User: The target is a DUF192 domain-containing protein from an unclassified Sphingobium: MEVALTERQQEQGLMFRKSLAPEGGMLFPMDPPRTASFWMKNTLIPLDMLFIHTDGSIAFLKANAAPYSREPVSAGIPVAAVLELRGGRAAELGIGEGDHVQWGDCTASAPASPLNFCPG

The starting nanobody is: QVQLAETGGGLVQPGGARTLSCAASESVLSKLTVGWYRQAPGKPRELVAEITSDGSTRYGDSLKGRFTISRDNAANTVNLQMNNLAPEDTALYYCNARNEEGHMILEYWGQGTQVTVSS

Computed backbone of the complex, before any changes:
């Protein structure tokens, strides 16, 4: 699982990747939350895109976004993060809109980190 | 963070001409799609013209022929030439820029420059 923290990393995303491992993906954290838009131009493989509220719920899921598509994909609202998985992976895991997610070290003693998403 | 600045607005007589210019805080405009939008009071923001990094242009309806967008790479600006101005062209004119090749779409707006056409 990769994390795109900088504007340059987020701009690159998963473009030009020929494959993605079943457990692989990319996280796009947004602090402060913002309305994010993506497209599949220069993206060679299908992706699932999960747009995640600050409370950890999935606000919008774009399943199997088509490679090379120039159609912008957005939840239309500010989000705390976007998680991208190999196309079809969300269905394999039974993950959908309204489900709650967290990641990283969410123990009470964990230091603050942009790599952790620990909604309350 | 890219910041956009518009110049060239002001008061102009009907039938007159004016050139608006958009500059960026960083020398990156040549890699972006840059456009001009306008918003008159009580109306939605509308596309006036845009130009891609490779020079392809697009214009709003009924504006082609009177308005010309161009890129000046030596000056690092994108310019809007407006001819034969009429009172209906009165609006706040905004520069917009967005990346062309990125997976995440990044978009920037200027603060706008007022163009007022009156006799």
């Amino acid at each position: 699982m990769e994390v795109a923290l900088t504007e340059r990393q987020q701009e690159q995303g998963l473009m030009f990747r020929k494959s993605l491992a079943p457990e692989g993906g990319m996280l796009f954290p947004m602090d402060p939350p913002r309305t994010a838009s993506f497209w599949m131009k220069n993206t060679l493989i299908p992706l699932d895109m999960l747009f995640i509220h600050t409370d950890g719920s999935i606000a919008f899921l774009k399943a199997n976004a088509a490679p090379y598509s120039r159609e912008p994909v957005s939840a239309g609202i500010p989000v705390a993060a976007v998680l991208e998985l190999r196309g079809g992976r969300a269905a394999e895991l039974g993950i959908g809109e309204g489900d709650h997610v967290q990641w990283g070290d969410c123990t009470a003693s964990a230091p603050a980190s942009p790599l952790n998403f620990c909604p309350g | 963070q890219v910041q956009l600045a518009e110049t060239g607005g002001g008061l102009v007589q009907p039938g007159g001409a004016r050139t608006l210019s958009c500059a960026a805080s960083e020398s990156v405009l040549s890699k972006l799609t840059v456009g001009w939008y306008r918003q008159a009071p009580g109306k939605p923001r509308e596309l006036v013209a845009e130009i891609t990094s490779d020079g392809s242009t697009r214009y709003g309806d009924s504006l082609k022929g009177r308005f010309t967008i161009s890129r000046d790479n030596a000056a690092n600006t994108v310019n809007l030439q407006m001819n034969n101005l009429a009172p209906e062209d009165t609006a706040l004119y905004y520069c917009n820029a967005r990346n062309e090749e990125g997976h995440m779409i990044l978009e920037y707006w200027g603060q706008g420059t007022q163009v007022t056409v009156s006799s």

Where do they meet?

Advisor: The binder's CDR3 lies between a target helix carrying Glu7, Gln10 and Glu11 and a target loop including Ser37, Phe38, Trp39 and Lys41. Numbering is sequential along each chain. All structures and binding effects here are computed, not measured.

User: What do Glu100→Arg, Ile105→Pro and Leu106→Phe do to the binder?

Advisor: This candidate ranks worse, with no reliable pose. Binder Ile105 makes a backbone hydrogen bond with target Ser37, and proline's lack of an amide hydrogen may disrupt that pairing.

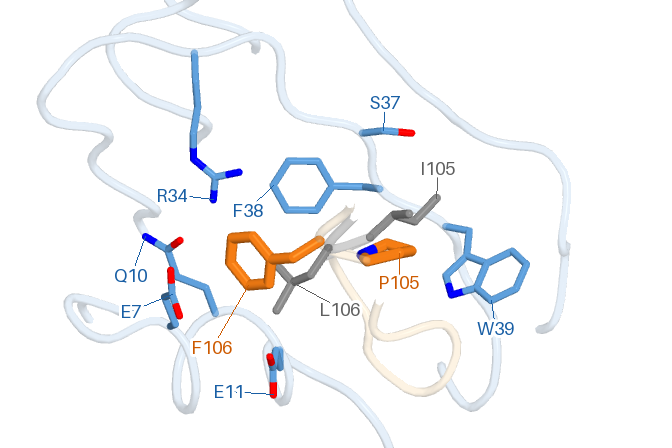
Ile105→Pro and Leu106→Phe near target Glu7, Glu11 and Ser37, with old side chains gray, new ones orange and target residues blue. In every panel, a dashed line is a polar contact in that particular model; the description keeps to bonds found in a majority of the models.

User: How about Glu101→Ile, Gly102→Lys, His103→Asn and Ile105→Val?

Advisor: They are predicted to be harmful, and the placement is uncertain. Isoleucine cannot keep binder Glu101's salt bridge to target Lys41, though any of the substitutions could contribute.

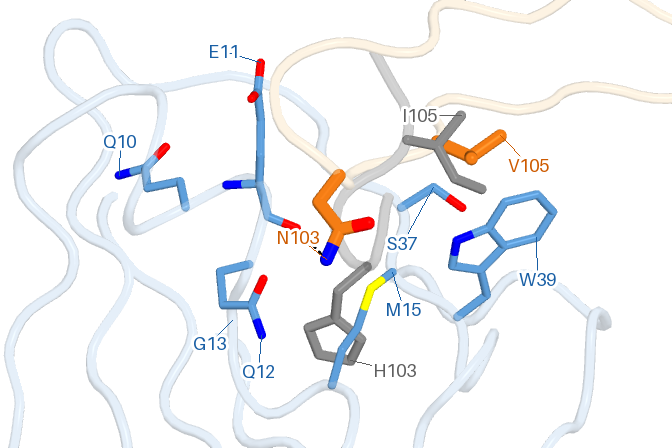
His103→Asn and Ile105→Val near target Glu11, Met15 and Trp39.

User: And Glu101→Ile, Gly102→Ser and Ile105→Val?

Advisor: The candidate ranks worse and has no dependable pose. Sparing binder His103 is not enough: the acid at 101 is still missing, as is Gly102, whose backbone bonds to target Trp39.

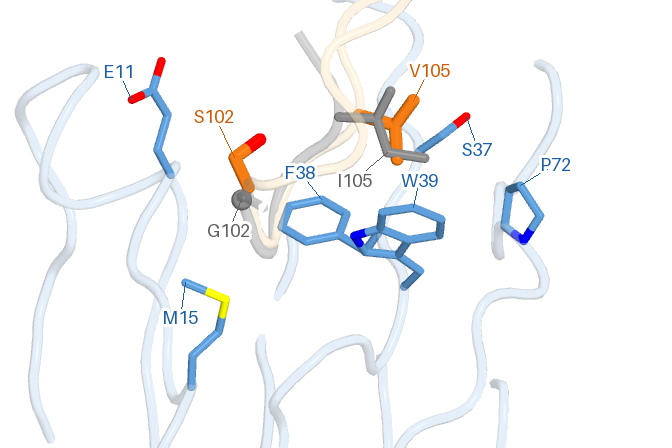
Ile105→Val and Gly102→Ser near target Ser37, Phe38 and Trp39.

User: What about Asn99→Gln, Gly102→Ala and Ile105→Asp?

Advisor: The modelled interaction gets weaker, with no clear pose. Aspartate may sit poorly where binder Ile105 touches target Phe38, Trp39 and Pro72, and alanine may restrict the loop.

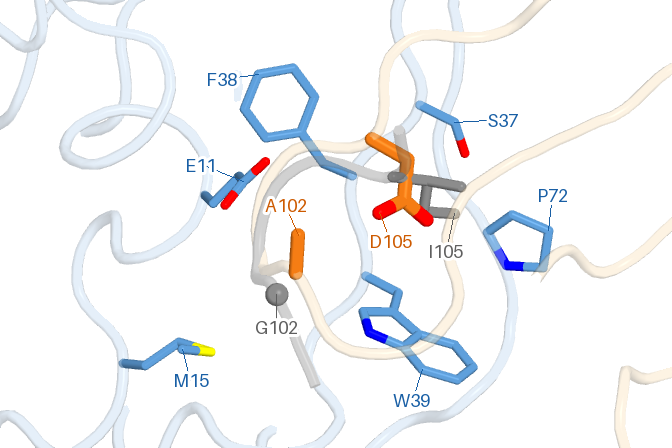
Ile105→Asp and Gly102→Ala near target Phe38, Trp39 and Pro72.

User: What comes of Leu32→Trp, His103→Gln and Leu106→Ser?

Advisor: This candidate ranks better and becomes the current lead. Binder Gln103 keeps histidine's hydrogen bonds to target Glu11, Trp39 and Glu84 through its backbone and side chain, except for an additional link to the Trp39 backbone, and gains one to the Leu14 backbone. Its flexible amide may suit this polar pocket. Binder Trp32 and Ser106 make no steady contact here, and Glu101 loses its salt bridge, so credit is hard to assign.

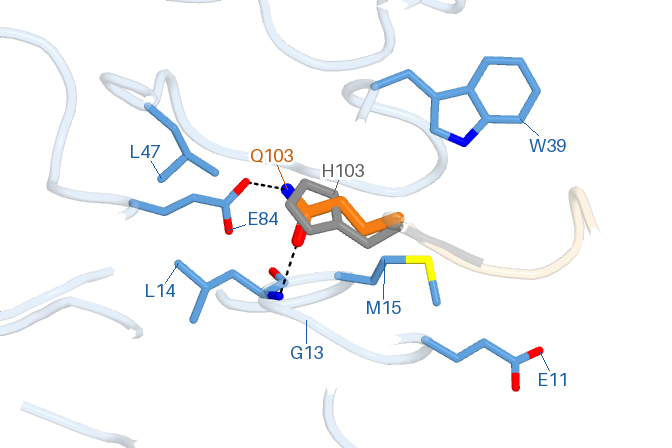
His103→Gln among target Glu11, Leu14, Trp39 and Glu84.

User: What does Lys31→Arg do alone?

Advisor: The modelled interaction gets stronger, and the substitution is carried forward. In CDR1, lysine has no steady contact, whereas arginine forms a salt bridge with target Glu11 and rests against target Arg8. Its longer reach and broad guanidinium group probably outweigh the nearby like charge.

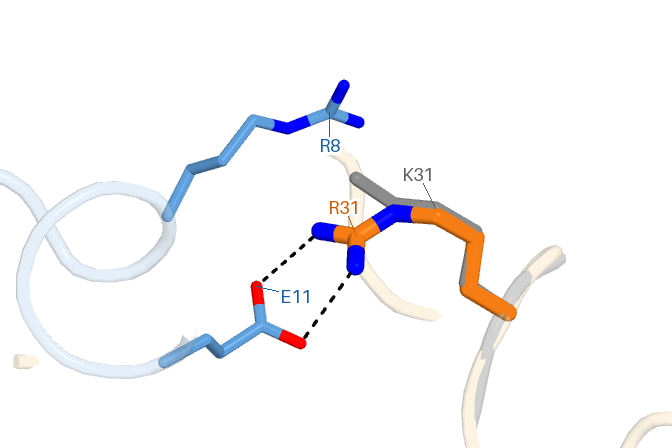
Lys31→Arg beside target Arg8 and Glu11, with the old binder laid onto the new pose.

User: How do Glu101→Asp, Met104→Leu and Ile105→Ser fare?

Advisor: They rank far worse, without a trustworthy pose. In the current lead, binder Glu101 again pairs with target Lys41, Met104 touches target Phe38, and Ile105 touches target Trp39. All these positions change at once, leaving the cause unclear.

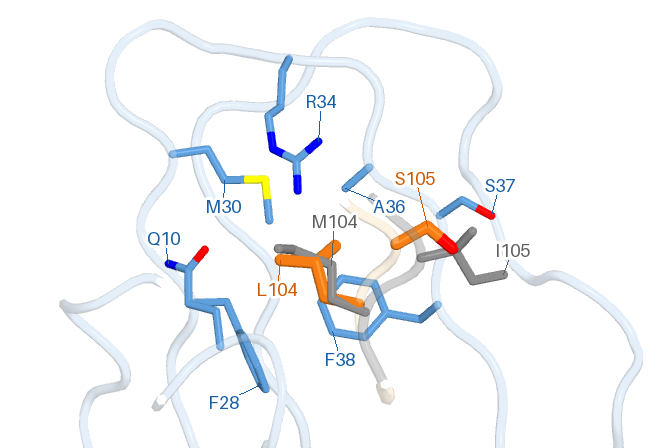
Met104→Leu and Ile105→Ser near target Gln10, Ser37 and Phe38.

User: And Arg31→His, Glu101→Ile, Ile105→Leu and Tyr108→Leu?

Advisor: These are predicted to be very harmful, and no pose is convincing. They remove the side chains that form salt bridges with target Glu11 and Lys41, along with binder Tyr108, which hydrogen-bonds to target Glu7 and Arg34.

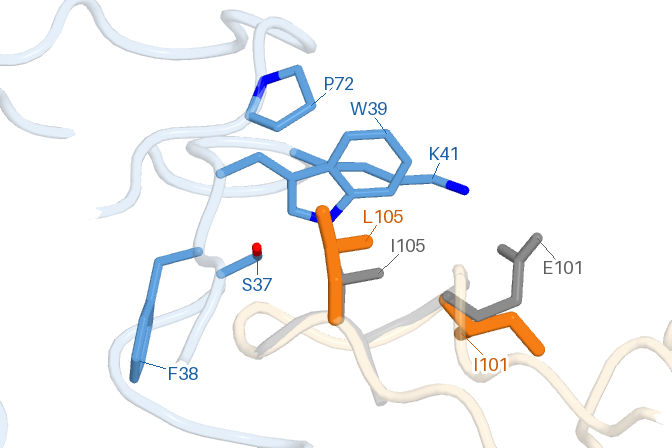
Ile105→Leu and Glu101→Ile near target Trp39 and Lys41.

User: What about Asp54→Gly together with Glu101→Asp, Met104→Leu and Ile105→Ser?

Advisor: The set is predicted to be helpful and becomes the current lead. Binder Asp101 keeps the salt bridge to target Lys41, and Leu104 adds hydrophobic contact with target Met30 and Ala36. Binder Ser105 trades contact with target Trp39 and Pro72 for a backbone hydrogen bond to target Arg34.

Only Asp54→Gly separates this from the earlier, far worse candidate. Neither residue at that CDR2 position steadily touches the target, so the contacts don't explain the reversal.

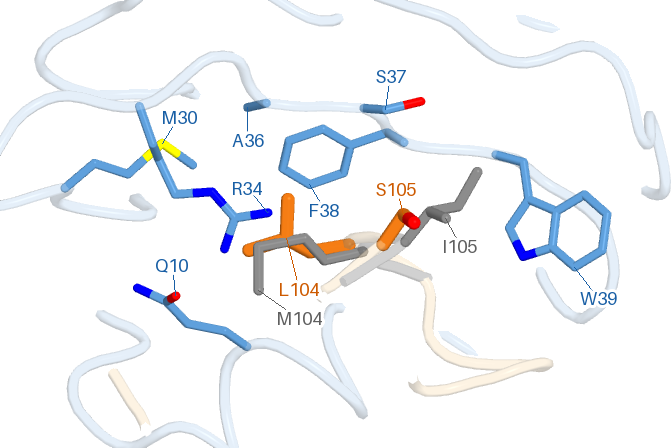
Met104→Leu and Ile105→Ser near target Met30, Arg34, Ala36 and Phe38.

User: What do Glu26→Gln, Thr33→Val and Ser53→Thr bring?

Advisor: A better ranking, so all are carried forward. Binder Gln26 keeps the hydrogen bond to target Glu7's backbone and now also lies against that residue. Removing a negative charge beside an acid plausibly helps, although binder Val33 and Thr53, which lack steady contacts, could act indirectly.

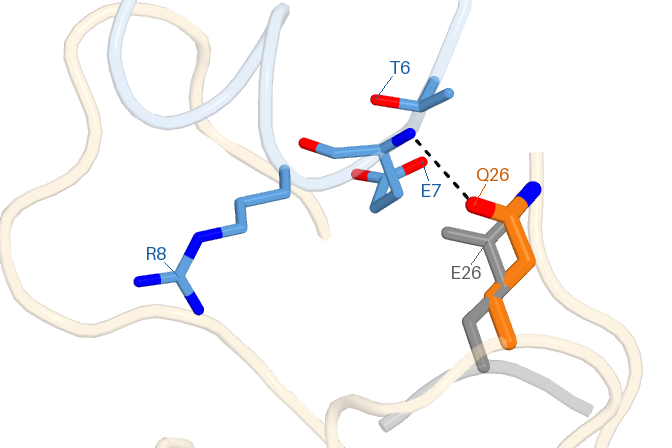
Glu26→Gln beside target Thr6, Glu7 and Arg8.

User: How about Arg31→Tyr, Gln103→Ser and Ser105→Gln?

Advisor: The modelled interaction gets much weaker, and the pose is unreliable. Tyrosine cannot form a salt bridge with target Glu11, and serine is probably too short for binder Gln103's bonds to target Leu14, Thr43 and Glu84.

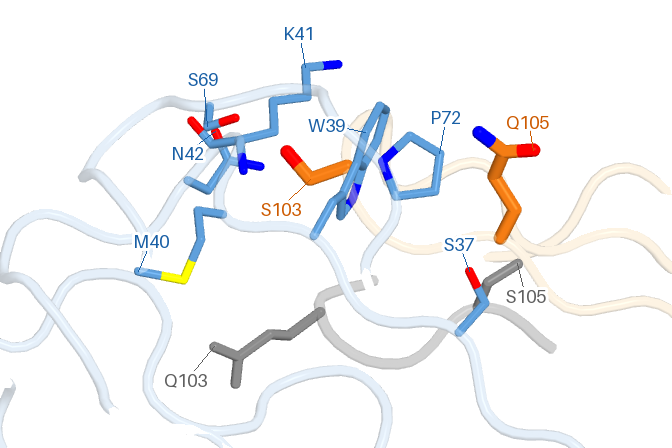
Gln103→Ser and Ser105→Gln near target Ser37 and Trp39, with the variant laid onto the earlier design's pose.

User: And Tyr108→Lys alone?

Advisor: It ranks far worse. Binder Tyr108 leans on target Glu7 and hydrogen-bonds to it, while lysine hardly reaches it despite the opposite charge. Binder Gln1, Gln26 and Val28 also lose contacts, suggesting that the ring supports this whole patch.

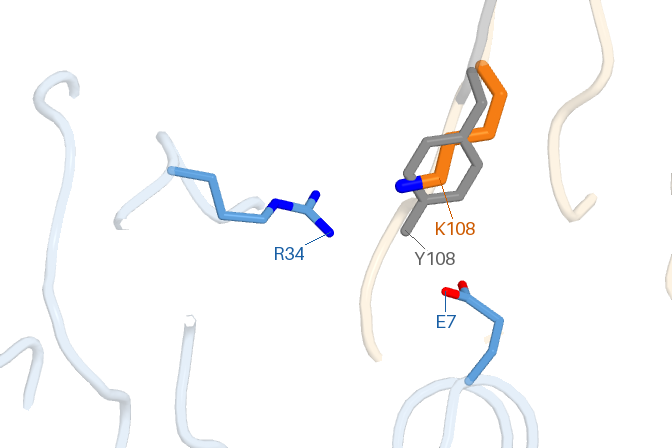
Tyr108→Lys near target Glu7 and Arg34.

User: What about reverting with Ser105→Ile?

Advisor: That is predicted to be harmful. Isoleucine touches target Phe38, Trp39 and Pro72 again but loses the backbone bond to target Arg34, while binder Leu104 loses target Arg34 and Ala36. The added bulk seems to displace its neighbours.

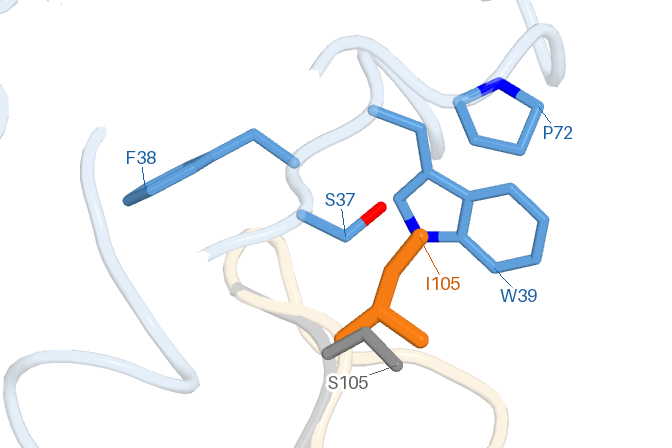
Ser105→Ile near target Ser37, Phe38, Trp39 and Pro72.

User: And Ser105→Thr?

Advisor: The candidate ranks worse. Threonine keeps the backbone bonds to target Arg34 and Ser37 and touches target Trp39, while binder Trp32 stops resting on target Glu11, a contact present in the current lead. Like isoleucine, threonine branches near the backbone, which may fit this loop less well.

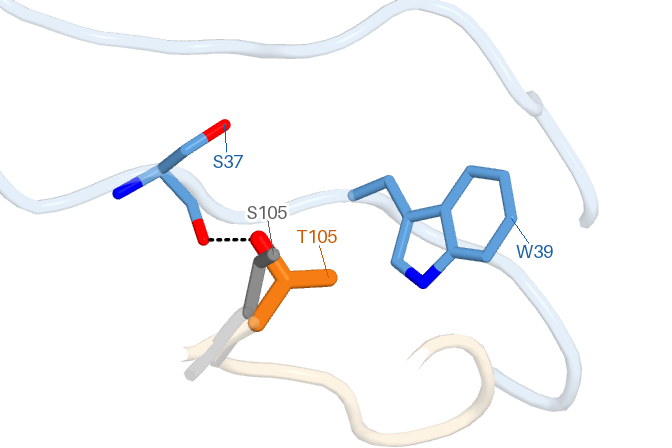
Ser105→Thr beside target Ser37 and Trp39.

User: What happens with Trp32→Met, Asn99→Tyr and Leu104→Gln?

Advisor: The modelled interaction gets far weaker, with no credible pose. Methionine lacks the ring that binder Trp32 lays against target Glu7 and Glu11, and glutamine brings polarity where binder Leu104 meets target Met30, Ala36 and Phe38. Either could matter.

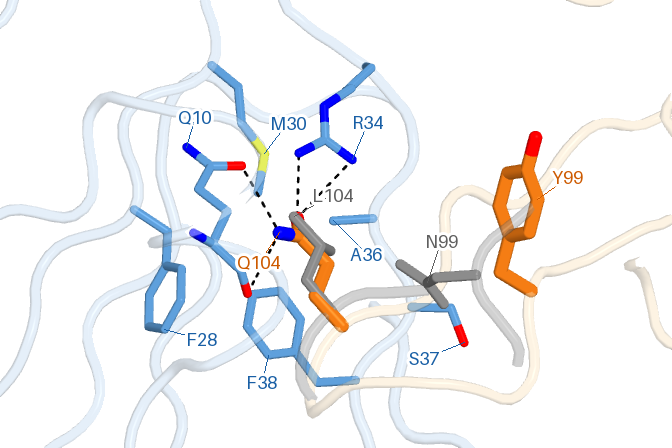
Leu104→Gln and Asn99→Tyr near target Met30, Ala36 and Phe38.

User: And Asp101→Tyr, Gln103→Ser and Ser106→Lys?

Advisor: They rank far worse, and the placement is doubtful. The acid facing target Lys41 goes, and binder position 103 shortens. Lysine also puts positive charge where binder Ser106 hydrogen-bonds to target Glu7 and Arg34, possibly repelling the latter.

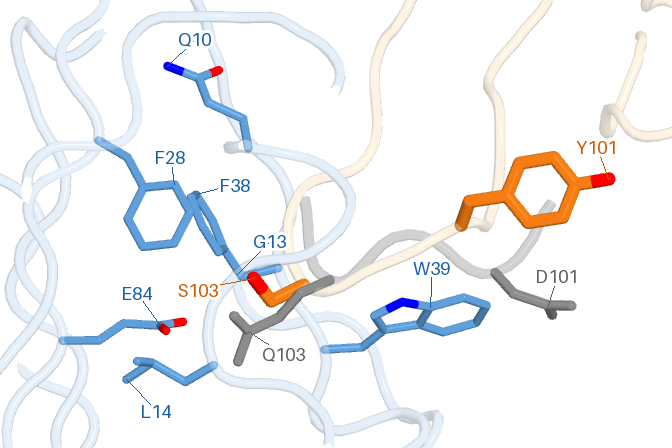
Gln103→Ser and Asp101→Tyr near target Leu14, Trp39 and Glu84.

User: What about Glu100→Arg, Gly102→Asp and Gln103→Arg?

Advisor: These are predicted to be strongly harmful, with no secure pose. Binder Glu100 only grazes the target, so crowding at 102 and 103, against target Trp39 and Met15, seems a likelier cause.

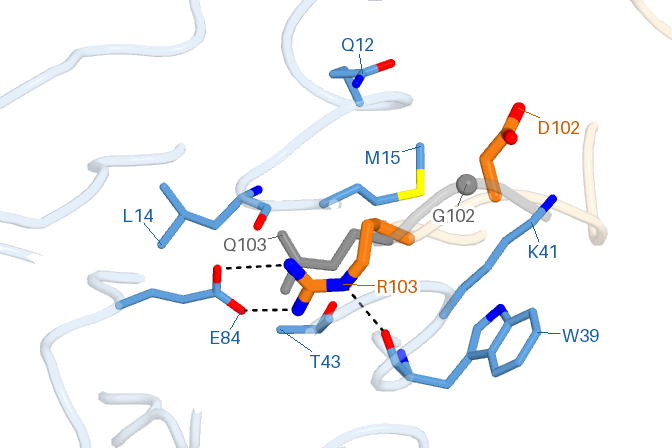
Gln103→Arg and Gly102→Asp near target Met15, Trp39 and Glu84.

User: Which design is best overall?

Advisor: The current lead, completed by Glu26→Gln, Thr33→Val and Ser53→Thr, ranks far better than the start and has a confident predicted interface. Its sequence is: QVQLAETGGGLVQPGGARTLSCAASQSVLSRWVVGWYRQAPGKPRELVAEITTGGSTRYGDSLKGRFTISRDNAANTVNLQMNNLAPEDTALYYCNARNEDGQLSSEYWGQGTQVTVSS

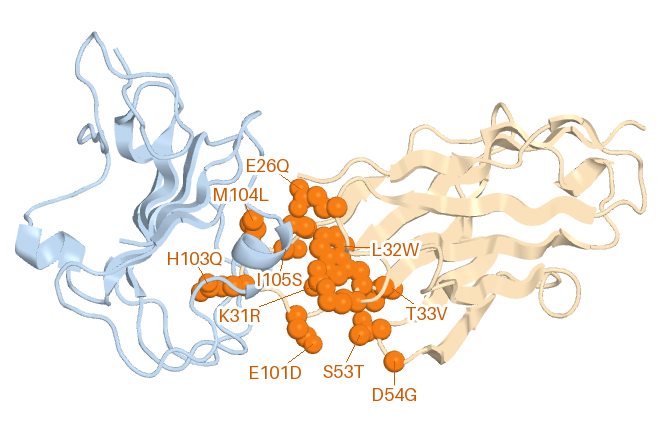
The final complex, with the target pale blue, the binder pale orange and side chains that differ from the start as orange spheres.

User: What does this target want from a binder?

Advisor: The predictions favor a CDR3 with an acid at 101 for target Lys41, glycine at 102 beside target Trp39, and glutamine at 103 reaching target Leu14, Thr43 and Glu84. Leucine at 104 suits the hydrophobic patch around target Phe38, while serines at 105 and 106 bond to target Arg34. Against the helix bearing target Glu7 and Glu11, they favor binder Arg31, Trp32, Tyr108 and neutral Gln26.

The support is most direct for binder Arg31, Ser105 and Tyr108, each compared through a single substitution; the other preferences rest on grouped changes. The predictions argue against branched side chains at 105 in this lead and lysine at 108, and more tentatively against removing the acid at 101 or enlarging Gly102.